# A nanobody against a YciI family protein

The target is a YciI family protein from Bacteroidota, possibly a single domain of it.

Target sequence: MKEFMLLIRTQGDHLAELSPEQQQQHLKKVMTYMGGLMQSGKLNSAQPLDMEGVIISGAAGKLKDGPFNETKEVIAGYFLVQANSLEEAIQIAKENPVFEDGTGARIEVRPIKVMEGING

Starting nanobody, numbered sequentially along the chain: EVQLVESGGGLVQTGGSLRLSCTASGSYFGSFMYGWYRQVPGTQYELVAGIFGDLFTAYEDSVKGRFTISRDNAKNTLYLQMNSLKPEDTGMYYCAGIFEKKKKNSWGQGTQVTVSS

Structure prediction before any mutation:
Amino acid sequence: MKEFMLLIRTQGDHLAELSPEQQQQHLKKVMTYMGGLMQSGKLNSAQPLDMEGVIISGAAGKLKDGPFNETKEVIAGYFLVQANSLEEAIQIAKENPVFEDGTGARIEVRPIKVMEGING
Amino acid sequence: EVQLVESGGGLVQTGGSLRLSCTASGSYFGSFMYGWYRQVPGTQYELVAGIFGDLFTAYEDSVKGRFTISRDNAKNTLYLQMNSLKPEDTGMYYCAGIFEKKKKNSWGQGTQVTVSS
Repeated sequence: MKEFMLLIRTQGDHLAELSPEQQQQHLKKVMTYMGGLMQSGKLNSAQPLDMEGVIISGAAGKLKDGPFNETKEVIAGYFLVQANSLEEAIQIAKENPVFEDGTGARIEVRPIKVMEGING
Repeated sequence: EVQLVESGGGLVQTGGSLRLSCTASGSYFGSFMYGWYRQVPGTQYELVAGIFGDLFTAYEDSVKGRFTISRDNAKNTLYLQMNSLKPEDTGMYYCAGIFEKKKKNSWGQGTQVTVSS
């Protein structure tokens, strides 16, 4: 199997717009999704990310930092999954509950680059 | 590798109670998410109860109000208090968590819960 990064991109903090009951239902769906992947050996790691952050840009000696733009798309979290192909990783991504909330979410699916002695 | 060991299952009559425990070994209880899952024979695994960080819990609808998930970080232990048990709760119960540093999740060996009429 190969590793794939699933970057969860949302319009702001998608959980903050939900009622407490809706948040519980969303988390139930997420935990169900993750449980299926864990049971089948397809989930290596996952983390939510806070909405706060900065972007550092520029060149050496002239680096800049700047805040996130809250009206722009952000990375809300990631899943690191095992799949036999990109096509399978895409199907795993399509099953993610983030699409059920109607929030304009996107999932970026990227193969993890294999480097000698690291992803053995 | 983190190992998860479930205990507390058994045979109980309808209306009874059980308390399941899940103890993590080999590593600290540092995952952001833990859950109890069950398998009813002939079905896929379903989430019974989950805890996200220290603040957020979620429950399968049929157990809400009867089951309570909790964690004790000092003991590296996740609990599931199961009250007012029904025959429909019969199944193999597993605990699971995500452990970043190991590049693997952990899924316990399971503990059988059997609820008789």

All structures and binding outcomes here are computed predictions, not measurements.

1. With G35Y/I51L/N105E, the nanobody is predicted to grip the target far less well than the starting design, which remains the reference. Binder Gly35 and Ile51 originally graze target Met31, while Asn105 in CDR3 rests on target Met38 and hydrogen-bonds to the Leu43 backbone. The variant has no reliable pose, so crowding by the new tyrosine is only one possible cause.

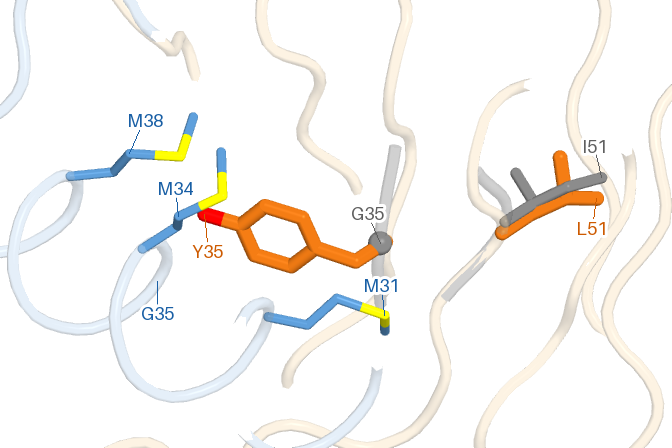
G35Y and I51L near target Met31, Met34, Gly35 and Met38, with old side chains gray, new ones orange and target residues blue. Each close-up shows one of several predicted models, with close polar atoms joined by dashes; the discussion ignores those that don't recur across predictions.

2. Against the reference, T57I ties on predicted affinity and is not kept. Thr57 in CDR2 hardly reaches target Gln24, whereas isoleucine hydrogen-bonds to it through the main chain, which needs no particular side chain. Binder Phe52 also gains target Met31 and binder Asp61 bonds to target Gln25, without evident benefit.

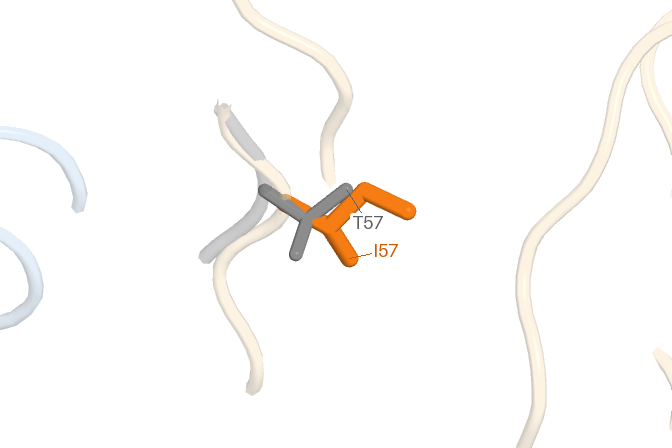
T57I, with no target residue close enough to draw.

3. I98V is predicted to leave binding essentially unchanged, and the reference stands. Ile98 in CDR3 lies against Met34 and Met38 of the target helix. Valine keeps both and adds target Ala46, though binder Asn105 slips off Met38. This nonpolar patch apparently accepts a smaller branched hydrocarbon.

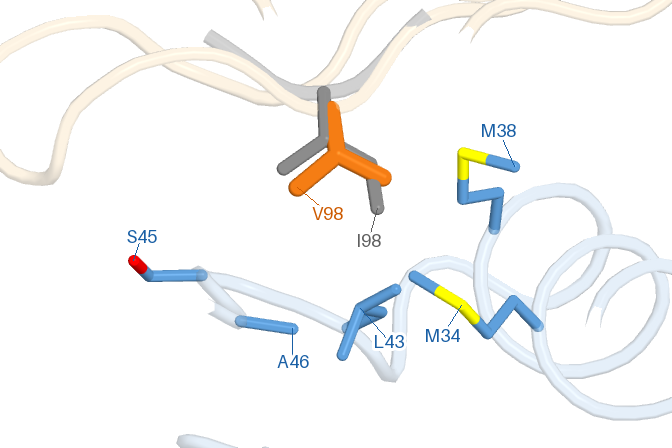
I98V beside target Met34, Met38, Leu43, Ser45 and Ala46.

4. Variant F32Y/M33Q behaves in the model as a severely compromised binder and is dropped. In the reference's CDR1, Phe32 covers target strand residues Ala46, Gln47 and Pro48, and Met33 meets target Met31 and Met34. No dependable pose emerges for the variant. A polar amide between methionines could be costly, but the mutations are not separated here.

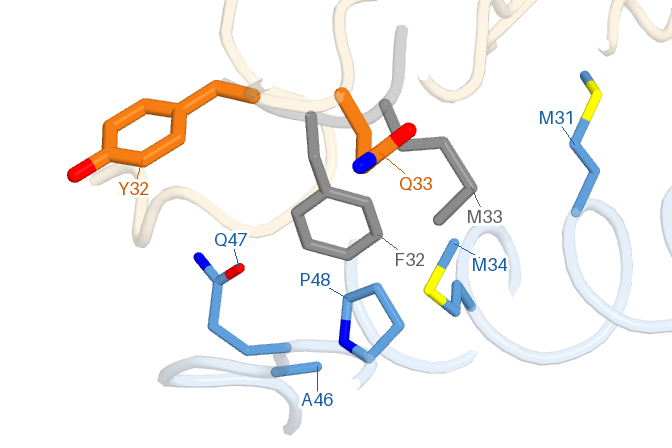
F32Y/M33Q near target Met31, Met34, Ala46, Gln47 and Pro48.

5. A96I/E100T is predicted to make the nanobody a poorer binder than the reference, which stays. In CDR3, Ile96 touches target Met38 as alanine does, and Thr100 settles against target Gln47, which glutamate only brushes. Framework Trp107, however, loses target Gly35 and Met38. The bulkier isoleucine may be displacing it.

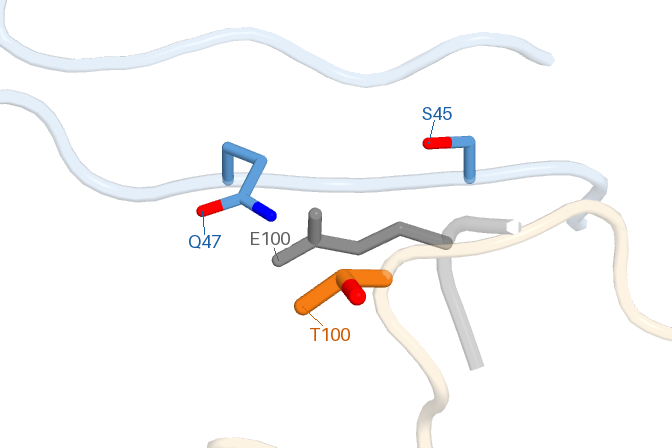
E100T beside target Ser45 and Gln47.

6. F32Y/F52S/N105S is expected to bind on par with the reference and is not adopted. Tyr32 retains only Pro48 of the target strand, Ser52 gives up the phenylalanine's contact with target Leu27, and Ser105 scarcely reaches target Met38 and Leu43. New contacts may compensate: binder Met33, Phe56 and Phe99 meet target Leu27, Gln23 and Met34, respectively.

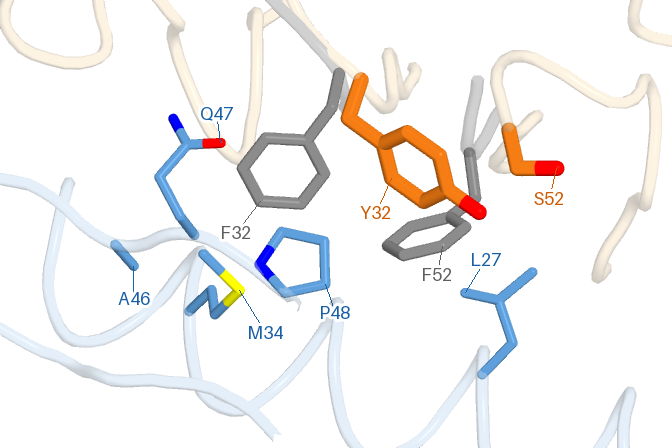
F32Y and F52S near target Leu27, Met34, Ala46, Gln47 and Pro48.

7. With F32S/M33F/G35F, the predicted grip weakens, so the reference holds. Ser32 trades ring packing for a hydrogen bond to target Gln47. Phe33 shifts from target Met31 toward the strand, while Phe35 covers target Met31, Met34 and Met38. Framework Tyr37 loses its bond to the Met31 backbone, and binder Ala96 and Asn105 leave Met38, suggesting that added bulk displaces existing contacts.

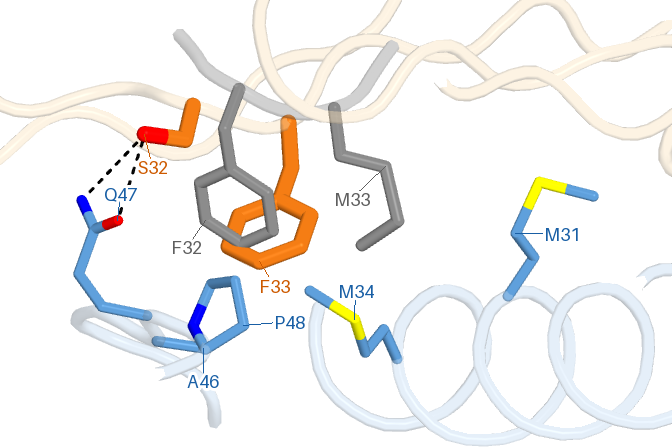
M33F and F32S near target Met31, Met34, Ala46, Gln47 and Pro48.

8. Against the reference, A58S loses on predicted affinity and is discarded. Ala58 in CDR2 sits against target Leu27 and Lys28; serine keeps only Lys28. Farther away, binder Phe32, Met33 and Trp107 also shed contacts. A hydroxyl plausibly suits the leucine surface less well than a plain methyl group.

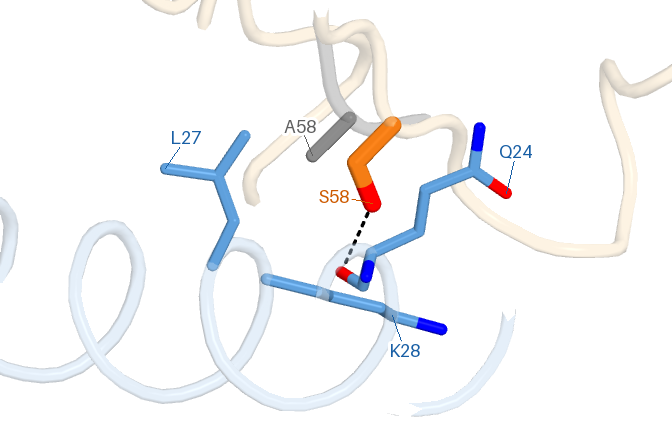
A58S beside target Gln24, Leu27 and Lys28.

9. Y34M/I98L/N105M is predicted to leave binding about where it is, and the reference is retained. Binder residue 34 only skims target Met31 in either form. Leu98 keeps target Met34 but exchanges Met38 for Ser45 and Ala46. Met105 packs against target Met38 and Leu43, perhaps offsetting the loss of asparagine's hydrogen bond.

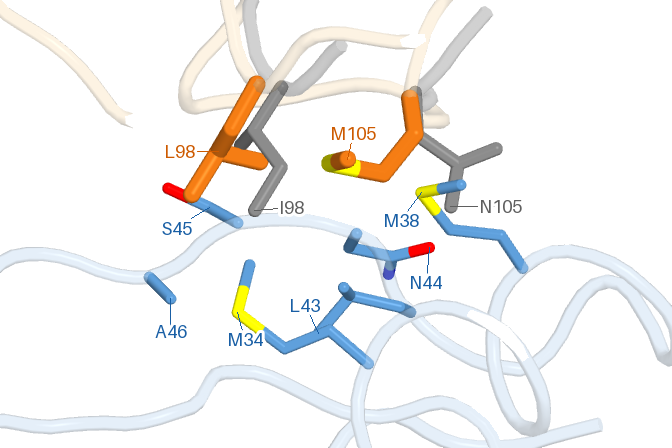
I98L and N105M beside target Met34, Met38 and Leu43 through Ala46.

10. Variant M33F/Y34M behaves in the model as an improved binder and becomes the reference. Phe33 extends the old methionine's contacts with target Met31 and Met34 to Met38, while the binder's new Met34 makes no lasting contact. Binder Phe52 and Ala58 also close on target Met31. Aromatic rings pack well against methionine sulfur, making Phe33 a plausible contributor, although neither mutation is tested alone.

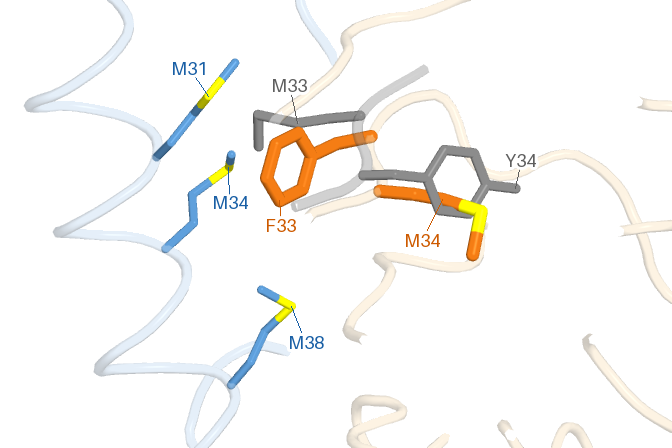
M33F/Y34M near target Met31, Met34 and Met38.

11. G50D/Y59M/I98T is predicted to leave a much poorer binder, and round 10 remains the reference. There, Gly50 in CDR2 lies just off target Met31, Tyr59 brushes target Gln24 and Lys28, and Ile98 contacts target Met34, Met38 and Leu43. The variant cannot be placed with confidence. Charge or polarity near the methionines may be responsible.

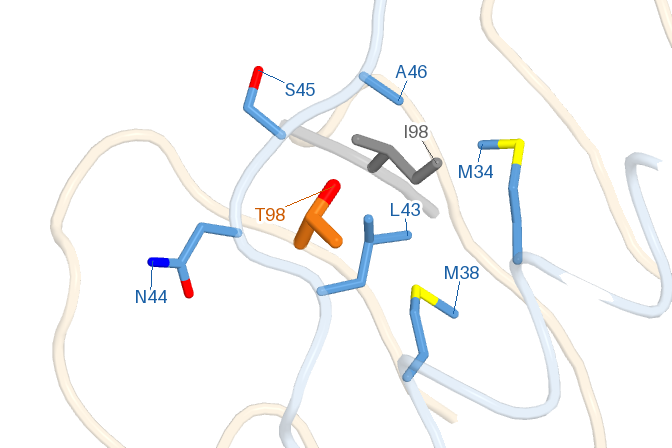
I98T beside target Met34, Met38 and Leu43 through Ala46.

12. I98H is predicted to bind more loosely than the reference and is set aside. Histidine keeps target Leu43, touches Ser45 and hydrogen-bonds to the Ala46 backbone, but abandons Met34 and Met38. Binder Ala96 loses Met38 as well. The polar ring's new bond seems not to repay the lost nonpolar packing.

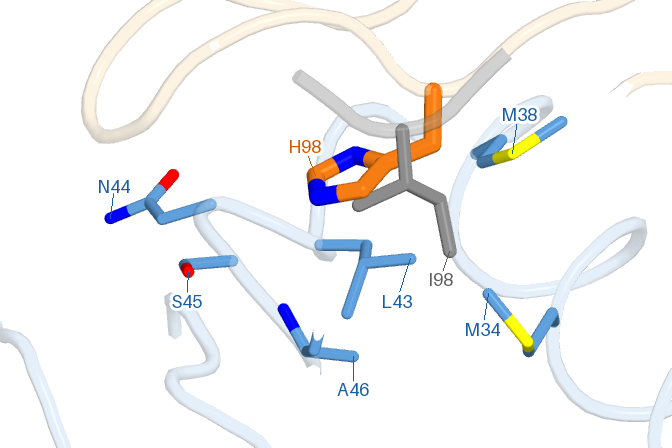
I98H beside target Met34, Met38 and Leu43 through Ala46.

13. With K103G, the nanobody is predicted to grip better, and this variant becomes the reference. Lys103 in CDR3 hardly touches target Asn44, whereas glycine forms a backbone-to-backbone hydrogen bond with target Ala46. Binder Ile98 moves from target Leu43 to Ala46, which binder Phe32 releases. Glycine's small size and flexibility probably let the loop lie along the target strand.

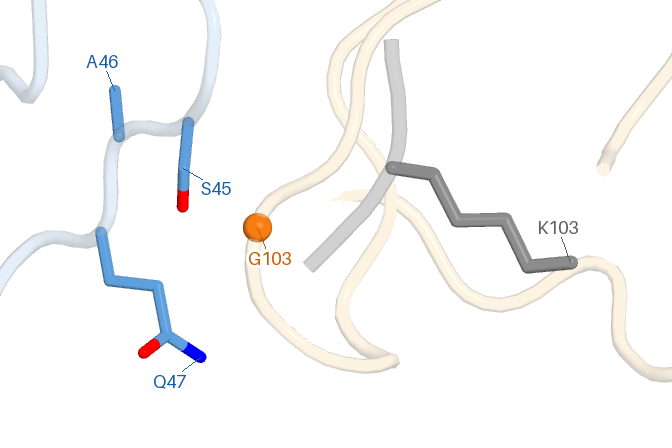
K103G beside target Ser45, Ala46 and Gln47, with the old binder overlaid on the new pose.

14. Against the new reference, I51L/I98Q/E100Q loses on predicted affinity and is not kept. Residue 51 stays marginal. Gln98 retains target Met34 but shifts from Met38 and Ala46 to Leu43 and Ser45, and Gln100 loses the main-chain bond that glutamate makes to target Gln47. Binder Gly103 and Asn105 lose their bonds too, suggesting that CDR3 loosens from the strand.

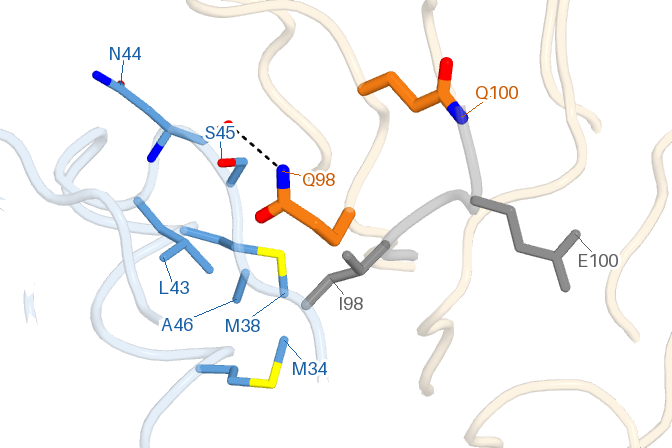
I98Q and E100Q near target Met34, Met38 and Leu43 through Ala46.

15. F32Y is predicted to weaken binding, so the reference is unchanged. Tyrosine preserves the ring's contacts with target Gln47 and Pro48, and also touches Ala46 and hydrogen-bonds to its backbone. Meanwhile, binder Ile98 and Gly103 both lose Ala46. In this pose the tyrosine appears to compete with CDR3 for the same residue.

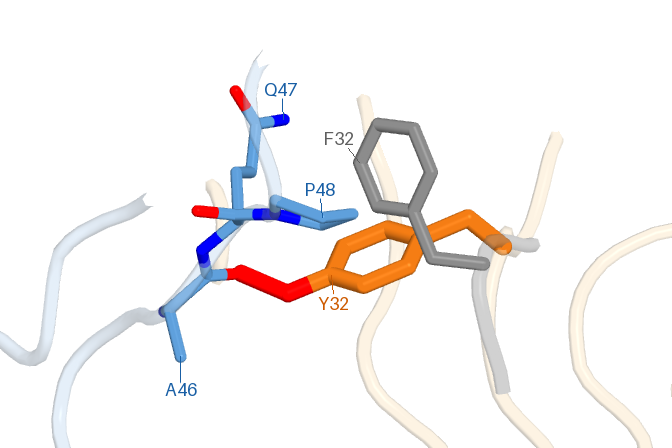
F32Y beside target Ala46, Gln47 and Pro48.

16. Variant T57I/I98L behaves in the model much like the reference and is not carried forward. Residue 57 bonds to target Gln24 through its backbone either way. Leu98 leaves the target methionines for Leu43 and Ser45, keeping Ala46, and binder Gly103 loses its strand bond. Binder Ala58 gains target Leu27, but the contacts do not fully explain the tie.

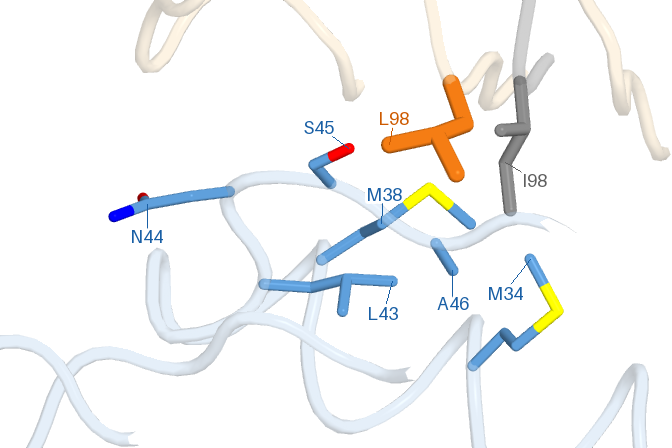
I98L beside target Met34, Met38 and Leu43 through Ala46.

17. F29S/F32Y/T57I is predicted to make a better binder and becomes the reference. Residue 29 in CDR1 has no persistent target contact in either form, and Ile57 keeps the bond to target Gln24. Tyr32 still covers target Gln47 and Pro48 but hydrogen-bonds to Gln47, leaving Ala46 to CDR3, unlike in round 15. Binder Phe52 gains target Val30. The accompanying mutations may redirect the tyrosine, but no single one can be credited.

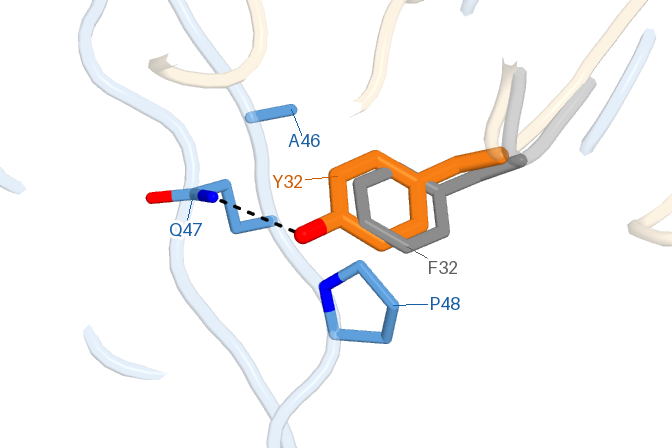
F32Y beside target Ala46, Gln47 and Pro48.

18. G103D is expected to be a looser binder than the reference, which stays. Aspartate loses glycine's bond to target Ala46 and finds no stable contact. The backbone bonds from binder Glu100 and Lys102 to target Gln47 and Ser45 also disappear. As with lysine, a side chain here seems to hinder close pairing with the strand.

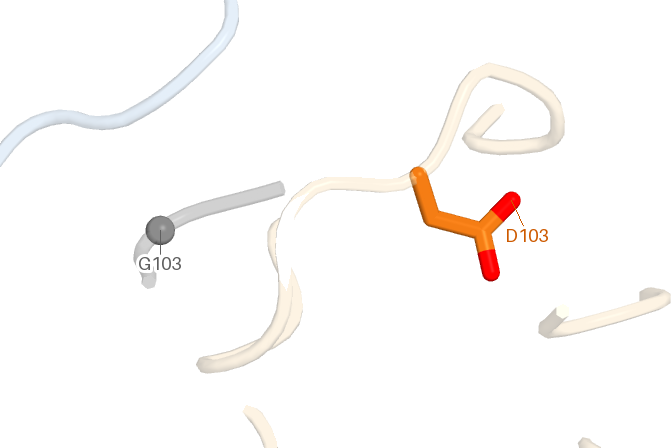
G103D, with the old binder overlaid on the new pose and no target residue close enough to draw.

19. With F56I/I98L/N105M, the predicted grip is far weaker, and the variant is dropped. Ile56 in CDR2 keeps target Leu27 and adds Gln23 and Gln24. Leu98 retains only target Ala46, while Met105 covers target Met34 and Met38 but forfeits the Leu43 bond. Binder Phe33 loses those two methionines, perhaps displaced by Met105. The same CDR3 pair is tolerated in round 9, so F56I or the changed background may matter.

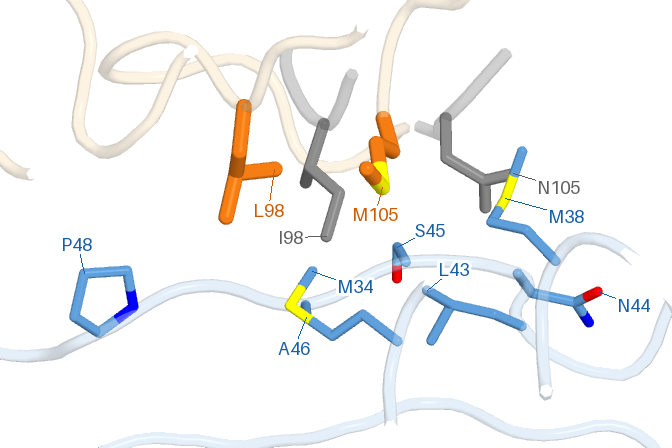
N105M and I98L near target Met34, Met38, Leu43 through Ala46, and Pro48.

The best design comes from round 17. It carries F29S/F32Y/M33F/Y34M/T57I/K103G, has a confidently modelled interface and is predicted to bind far better than the start.

Final sequence: EVQLVESGGGLVQTGGSLRLSCTASGSYSGSYFMGWYRQVPGTQYELVAGIFGDLFIAYEDSVKGRFTISRDNAKNTLYLQMNSLKPEDTGMYYCAGIFEKKGKNSWGQGTQVTVSS

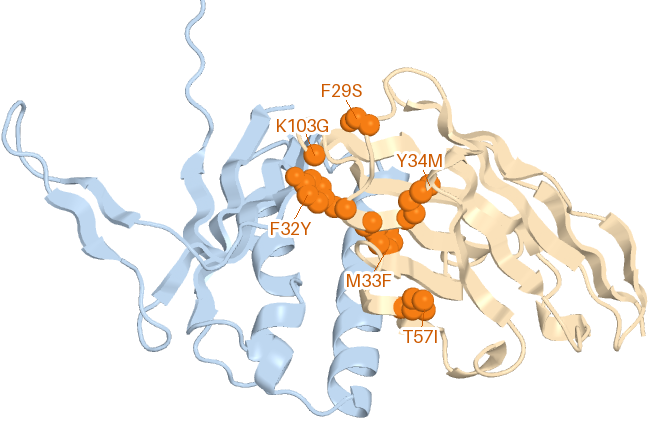
The final complex, with the target pale blue, the binder pale orange and side chains that differ from the start as orange spheres.

The predictions favor nonpolar cover for the target helix, especially Leu27, Met31, Met34 and Met38. Binder Phe33, Phe52, Phe56 and Trp107 supply rings, Ala58 and Ala96 fit as small residues, and position 98 suits a branched hydrocarbon such as isoleucine. In the framework, Leu47 and Tyr45 add packing, Tyr37 bonds to the target Met31 backbone, and Asp61 forms a salt bridge with target Lys28.

Along target Leu43 to Gln47, the predictions favor hydrogen bonds from CDR3, with glycine at binder position 103 and further bonds from Glu100, Lys102 and Asn105. Binder position 32 suits a ring over target Gln47 and Pro48 that leaves Ala46 to the loop. The changes to avoid are polar replacements at binder positions 58 and 98, a lysine or aspartate at 103 and, on evidence from combined mutations only, bulk at 35 or 96. A new contact tends to bring no predicted gain when it displaces the methionine packing or the strand bonds.